Target, acyl-CoA thioesterase from Synergistales: MSSEIPFTLRVRYGDTDQMGVVYYANYLYWFEVGRTEFCRAFGKSYADWEAEGVFLPVVESHCRYRHPARYEDQITVYTKIGEMKSSSVVFECRIEREPDRKPIASGWTRHAFVDRKGKILRGDNPLRRWIETLGE

Starting minibinder: MDEEVERLIRRILEKFKGTKLEPEARELERRIRRIMRNRSHLPGVVTFEWFLGGERIELRVRPRLQ

This is the structural model for those sequences.
């Protein structure tokens, strides 16, 4: 089971619509930032693995909205690794508002391991090995 | 616009018509329509899930091919 890595941000006006409420697809961007910050917490970047020929496209996402995030809210995105299969991995995310820890949203993204041409990588690769060390 | 999405929107608006949650239902309609207009920008298949008045509302969206 991997560590849960937090990343805190303040909702900016550009994240919101005319009503000051965060656009629903923007949460997917926050999930993406959470994955990036997860990797950075362990000294890695997607560019490192892409240079080694391993890519991690999103193939499916799920976002459950509990309460809207609004302009000037301070939120924390928590990211961890979930289920890993032979050719795929899931990142799990949950978002809370600070300081009251109100649940805002939660979800996950499923990613395939692919090469530069988009062919599924089955079995071992550097990114998969790295993820497996985090589960130890 | 998908006919299934239009049926979903119609059910949401009818359920909350005349209630305290009608404004929220109309706002959800606007956001669903925005999602559908911009679905080619989604990073793959996305399931959006909301709760309104205790009702679970789910939208599964595939990006446009192209």
């Amino acid at each position: 089971m991997s560590s849960e890595i937090p990343f805190t941000l303040r909702v900016r006006y550009g994240d919101t619509d005319q009503m000051g409420v965060v656009y629903y697809a923007n949460y997917l961007y926050w999930f993406e930032v959470g994955r990036t910050e997860f990797c950075r917490a362990f000294g890695k970047s997607y560019a490192d693995w892409e240079a080694e020929g391993v890519f991690l496209p999103v193939v499916e996402s799920h976002c459950r909205y509990r309460h809207p995030a609004r302009y000037e809210d301070q939120i924390t995105v928590y990211t961890k690794i979930g289920e890993m299969k032979s050719s795929s991995v899931v990142f799990e995310c949950r978002i809370e508002r600070e300081p009251d820890r109100k649940p805002i949203a939660s979800g996950w993204t499923r990613h395939a391991f692919v090469d530069r041409k988009g062919k599924i990588l089955r079995g071992d690769n550097p990114l998969r090995r790295w993820i497996e060390t985090l589960g130890e | 616009m998908d006919e299934e999405v239009e049926r979903l929107i119609r059910r949401i608006l009818e359920k909350f018509k005349g209630t305290k949650l009608e404004p929220e239902a109309r706002e959800l309609e606007r956001r669903i329509r925005r999602i559908m207009r911009n679905r080619s920008h989604l990073p793959g298949v996305v399931t959006f899930e909301w709760f309104l008045g205790g009702e679970r509302i789910e939208l599964r969206v595939r990006p446009r091919l192209q």

None of these binders has been made or tested; all structures and binding effects are predictions.

## Candidate 1

What does W50→I, in the binder's first strand, do to the starting design?

Result: The predicted effect is positive, and this becomes the running best. Tryptophan lies against the target's Y24 and Y65, whereas the smaller isoleucine reaches only Y24. The binder's L28 also gains contact with Y24, which may compensate for the lost ring.

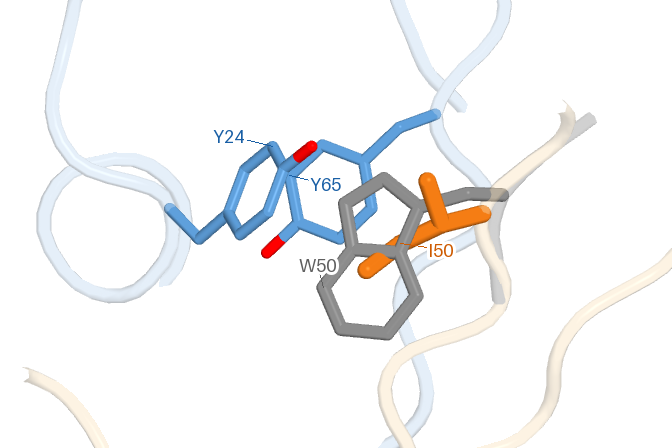
W50→I beside target Y24 and Y65, with the old side chain gray, the new one orange and target residues blue. Here and below, any dashes link polar atoms that lie close in one sampled model; the discussion ignores those that don't recur across predictions.

## Candidate 2

How does T47→V + I50→L, both in that strand, compare with the running best?

Result: It ranks far lower. V47 keeps threonine's backbone hydrogen bonds to target S61 and C63 and its contact with H62. L50 adds target Y65 to its Y24 contact, and binder V45 meets target E60. These contacts do not explain the drop, and neither mutation can be blamed individually.

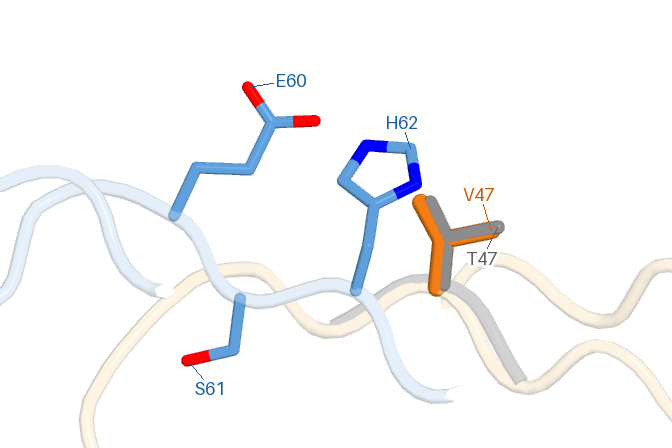
T47→V with target E60, S61 and H62.

## Candidate 3

What follows from E49→Q, which removes a charge from the first strand?

Result: The mutation is predicted to be severely damaging. Glutamine preserves the backbone hydrogen bonds to target C63 and Y65, but loses glutamate's salt bridge with R64 and hydrogen bond to H62. Since the two side chains are similar in size, the carboxylate appears to be what matters.

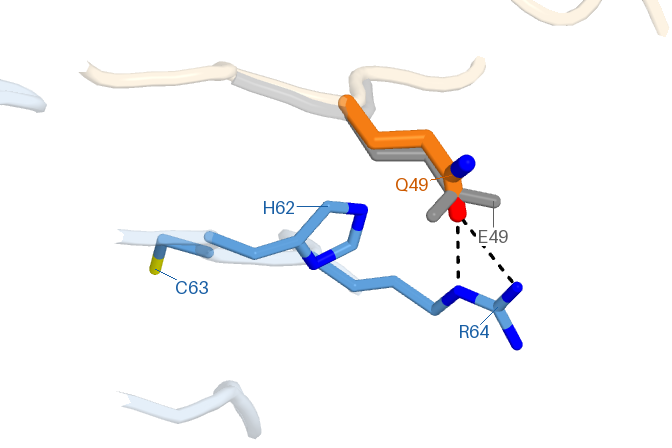
E49→Q with target H62, C63 and R64.

## Candidate 4

How does E49→N + R60→T, one mutation in each binder strand, fare?

Result: It is far inferior by the score. The model cannot place this binder reliably, so its contacts are unknown. The mutations remove the charges that paired binder E49 with target R64 and binder R60 with target E60, a plausible cause.

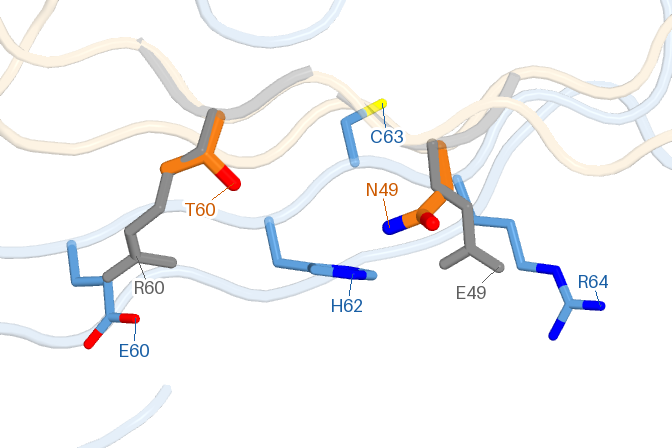
E49→N + R60→T with target E60, H62, C63 and R64.

## Candidate 5

What happens with R31→Q + V45→I, in the second helix and first strand?

Result: By the model, this candidate is more likely to bind, and it takes over as the running best. Position 31 gives up a salt bridge with target D17 and contact with V21. Glutamine's amide instead hydrogen-bonds to the backbone of V22 and Y24, nestling against Y23 and Y24. I45 extends the strand pairing from target S61 to V59. Either mutation could account for the gain.

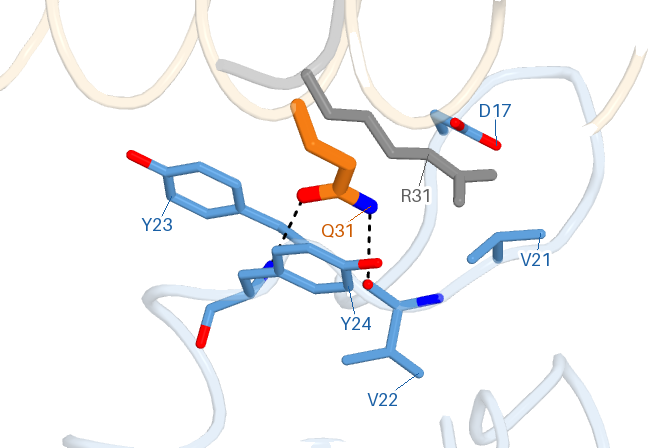
R31→Q with target D17, V21, V22, Y23 and Y24.

## Candidate 6

What is the effect of F48→M in the first strand?

Result: It is predicted to be tolerated, with no clear gain, so F48 stays. Phenylalanine touches target Y24, A25 and Y65, and methionine retains the two tyrosines. A long, flexible, nonpolar side chain can apparently stand in for the ring.

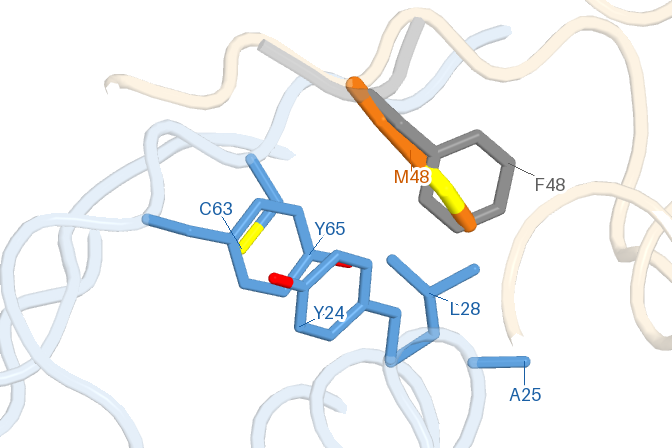
F48→M with target Y24, A25, L28, C63 and Y65.

## Candidate 7

Where does R34→Y, in the second helix, rank?

Result: It ranks about level with the running best and is not adopted. Both arginine and tyrosine rest against target Y23, suggesting that this contact does not need a positive charge.

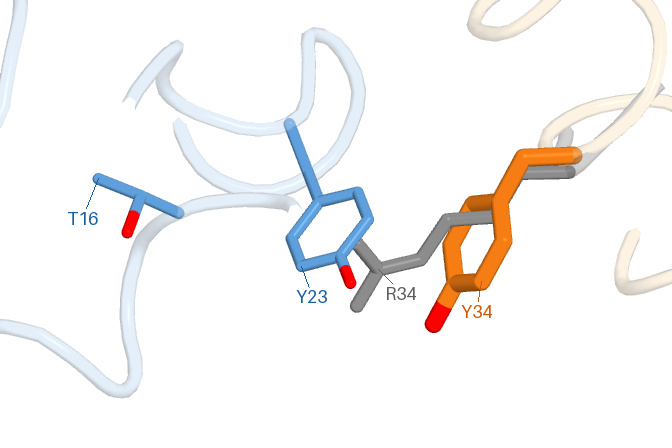
R34→Y with target T16 and Y23.

## Candidate 8

How does the first strand respond to V46→L?

Result: The predicted effect is strongly negative. Leucine touches target L28 and S61 just as valine does, so the contacts offer no explanation. Valine is smaller and branches next to the backbone, which may better suit a strand in a tight space.

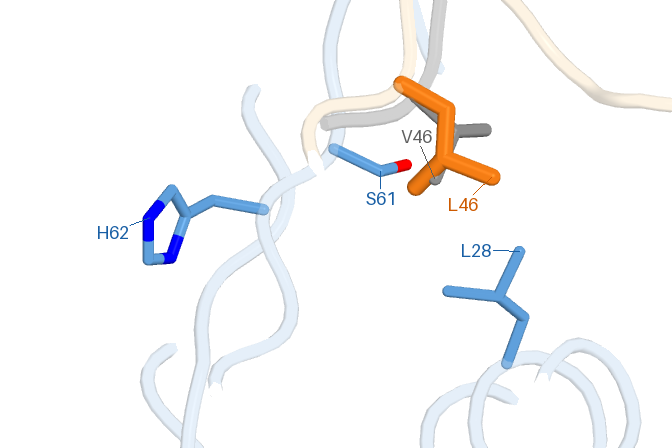
V46→L with target L28, S61 and H62.

## Candidate 9

What comes of R34→Q + E49→I, in the second helix and first strand?

Result: The pair is inferior by the score. Q34 maintains the contact with target Y23. I49 keeps the strand pairing and still leans on target R64, but cannot form the salt bridge or the H62 hydrogen bond. That loss is the likelier cause, given candidate 3.

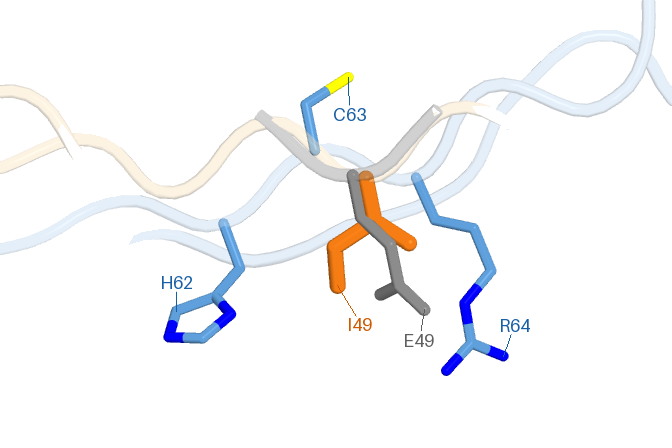
E49→I with target H62, C63 and R64.

## Candidate 10

And R34→I + E49→V, at the same positions?

Result: This candidate is less likely to bind, by the model. I34 still meets target Y23, while V49 preserves the backbone bonds but forfeits glutamate's polar links to H62 and R64. Nonpolar contact with R64 seems a poor substitute for charge pairing.

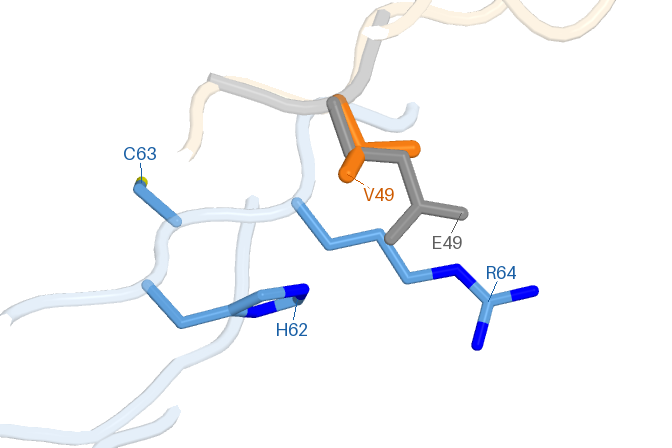
E49→V with target H62, C63 and R64.

## Candidate 11

How does L21→V + I50→W, in a binder loop and the first strand, perform?

Result: The combination is predicted to be advantageous and becomes the running best. Neither residue at position 21 makes steady contact with the target. The restored tryptophan touches target Y24 and Y65, as isoleucine does by this stage, while binder L28, I35 and F48 lose contact with Y24. The contacts leave the gain unexplained. Given candidate 1, the preference at position 50 may depend on its surroundings, or V21 may help indirectly.

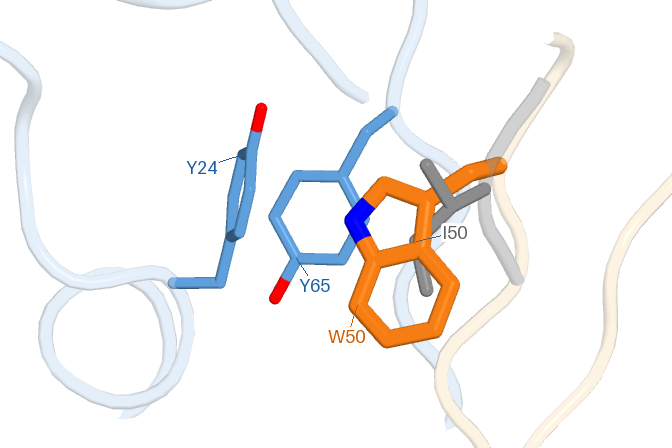
I50→W with target Y24 and Y65.

## Candidate 12

What about P43→A + F48→V, in the first strand and the loop leading into it?

Result: It ranks much lower. Proline sits against target L28 and V58, but alanine only grazes V58. Valine loses phenylalanine's contacts with A25 and Y65 and merely brushes C63. Binder I35 and V46 also part from target Y23 and L28, respectively. Shrinking both side chains probably leaves this nonpolar surface underfilled.

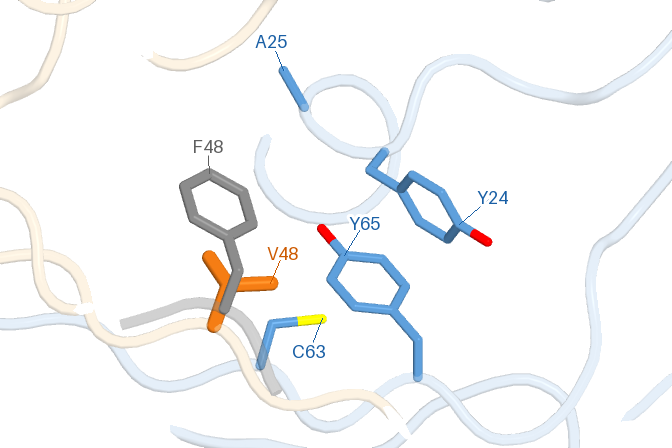
F48→V with target Y24, A25, C63 and Y65.

## Candidate 13

What does N38→Y + I45→R, in the second helix and first strand, bring?

Result: The predicted effect is roughly neutral, and the running best stands. Either residue at position 38 only skims target Y23. R45 turns isoleucine's contact with target E60 into a salt bridge, but loses the V59 backbone bond and approaches the like charge of R110. These effects may cancel.

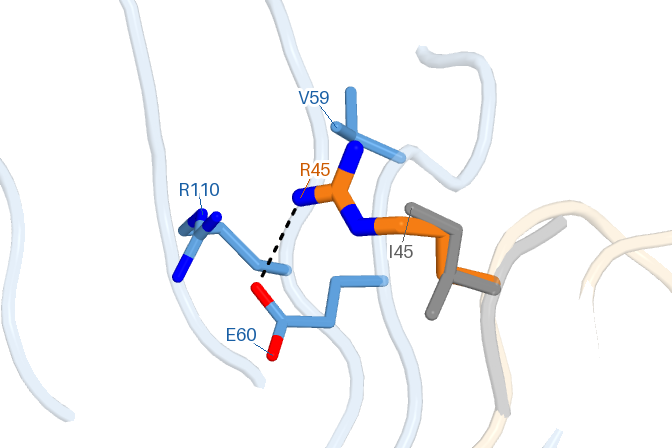
I45→R with target V59, E60 and R110.

## Candidate 14

How does N38→V + F48→V, in the same helix and strand, turn out?

Result: The model finds it far less likely to bind and gives no dependable bound structure. N38 has only marginal contact with target Y23 to lose, whereas F48 covers A25 and Y65. Together with candidate 12, this suggests valine is too short at position 48, although it is never tried alone.

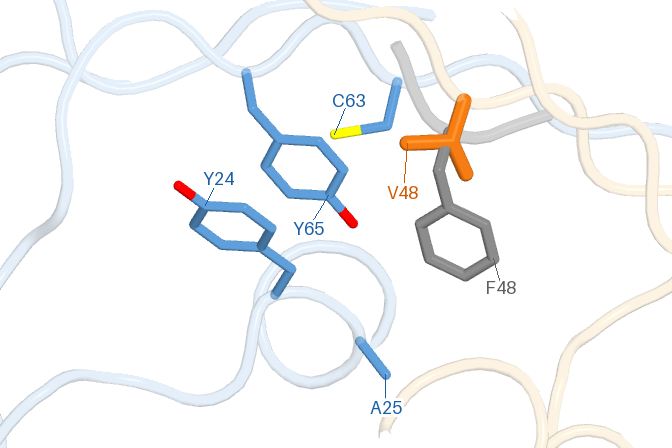
F48→V with target Y24, A25, C63 and Y65.

## Candidate 15

What happens when R34→A + E49→R shortens a helix side chain and reverses a strand charge?

Result: The pair is predicted to be highly damaging. A34 still touches target Y23. R49 hydrogen-bonds to H62, but the R64 salt bridge is gone, and the two positive charges may repel. Binder I35, I45 and F48 also lose their links to target Y23, V59 and A25, respectively.

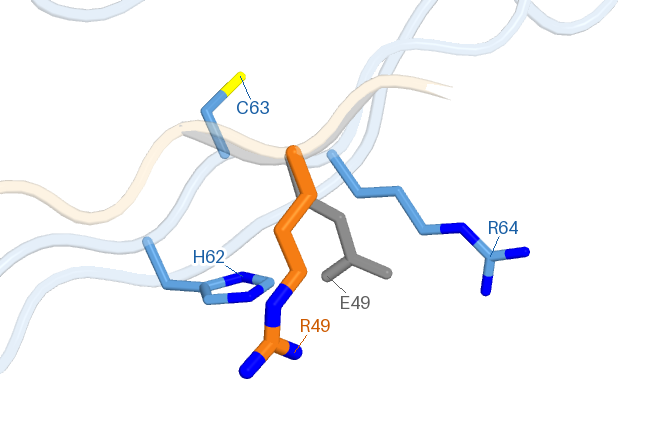
E49→R with target H62, C63 and R64.

## Candidate 16

How does I45→A + F48→Y, both in the first strand, compare?

Result: It ranks lower. A45 keeps the backbone bond to target S61 but loses the one to V59, along with the E60 contact. Y48 touches A25 and Y65 as phenylalanine does. Alanine's weaker strand preference or a poorly accommodated tyrosine hydroxyl could be responsible.

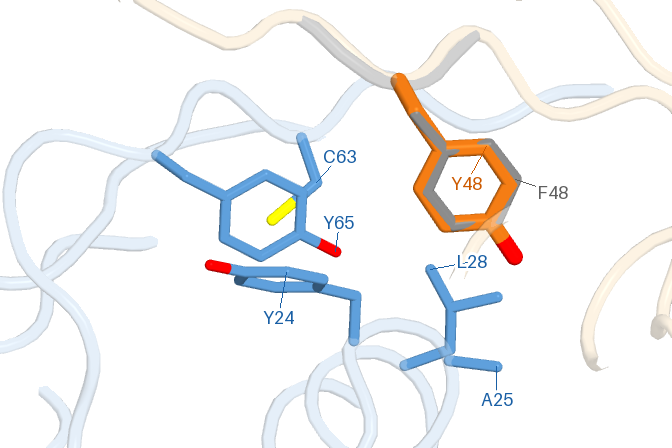
I45→A + F48→Y, shown at position 48 with target Y24, A25, L28, C63 and Y65.

## Candidate 17

What is the outcome of R30→D + I35→V, both in the second helix?

Result: The predicted effect is negative. Aspartate loses arginine's faint contact with target M19, while V35 stays against Y23. Binder I45 loses its V59 backbone bond, and F48 its A25 contact. Both new residues favor helices less than those they replace, which might shift the binder's seating.

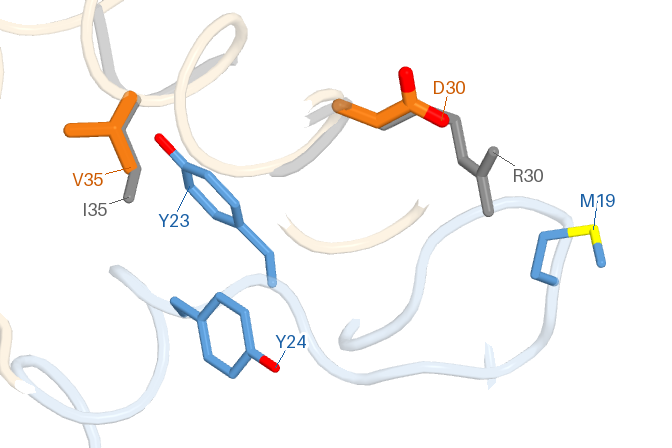
R30→D + I35→V with target M19, Y23 and Y24.

## What the target wants

Candidate 11 is the overall best and ranks far above the start. It carries L21→V + R31→Q + V45→I, with position 50 back to tryptophan.

Final minibinder: MDEEVERLIRRILEKFKGTKVEPEARELERQIRRIMRNRSHLPGIVTFEWFLGGERIELRVRPRLQ

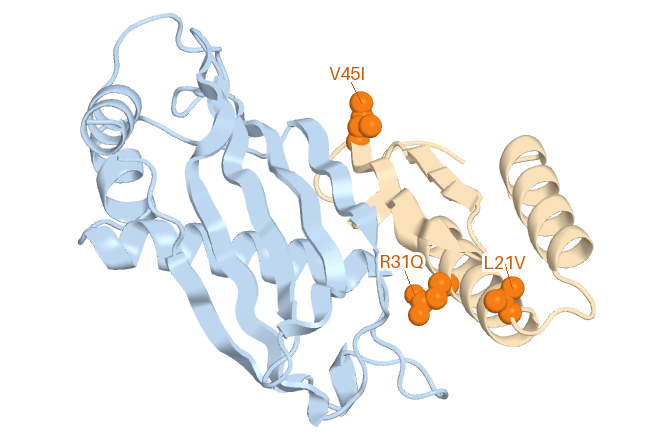
The final complex, with the target pale blue, the binder pale orange and side chains that differ from the start as orange spheres.

The predictions favor a binder strand whose backbone pairs, through positions 45, 47 and 49, with target V59, S61, C63 and Y65. The clearest side-chain preference is glutamate at 49, facing target H62 and R64. Every candidate with a neutral or positive residue there ranks lower.

On the strand's nonpolar face, they favor compact valine at 46 against target L28, and phenylalanine or methionine at 48 against Y65. Position 50 takes a bulky hydrophobic residue beside target Y24 and Y65, either tryptophan or isoleucine depending on context. Just before the strand, binder P43 covers target L28 and V58.

In the helix, the favored design uses Q31 to hydrogen-bond with target D17 and the backbone of V22 and Y24, although its benefit is never separated from that of I45. Binder positions 34 and 35 rest on target Y23, and 34 accepts arginine or tyrosine.

The predictions argue against losing the charge at 49 or placing leucine at 46. On evidence from paired mutations only, they also discourage valine at 48, alanine at 43 or 45, and the combinations T47→V + I50→L and R30→D + I35→V.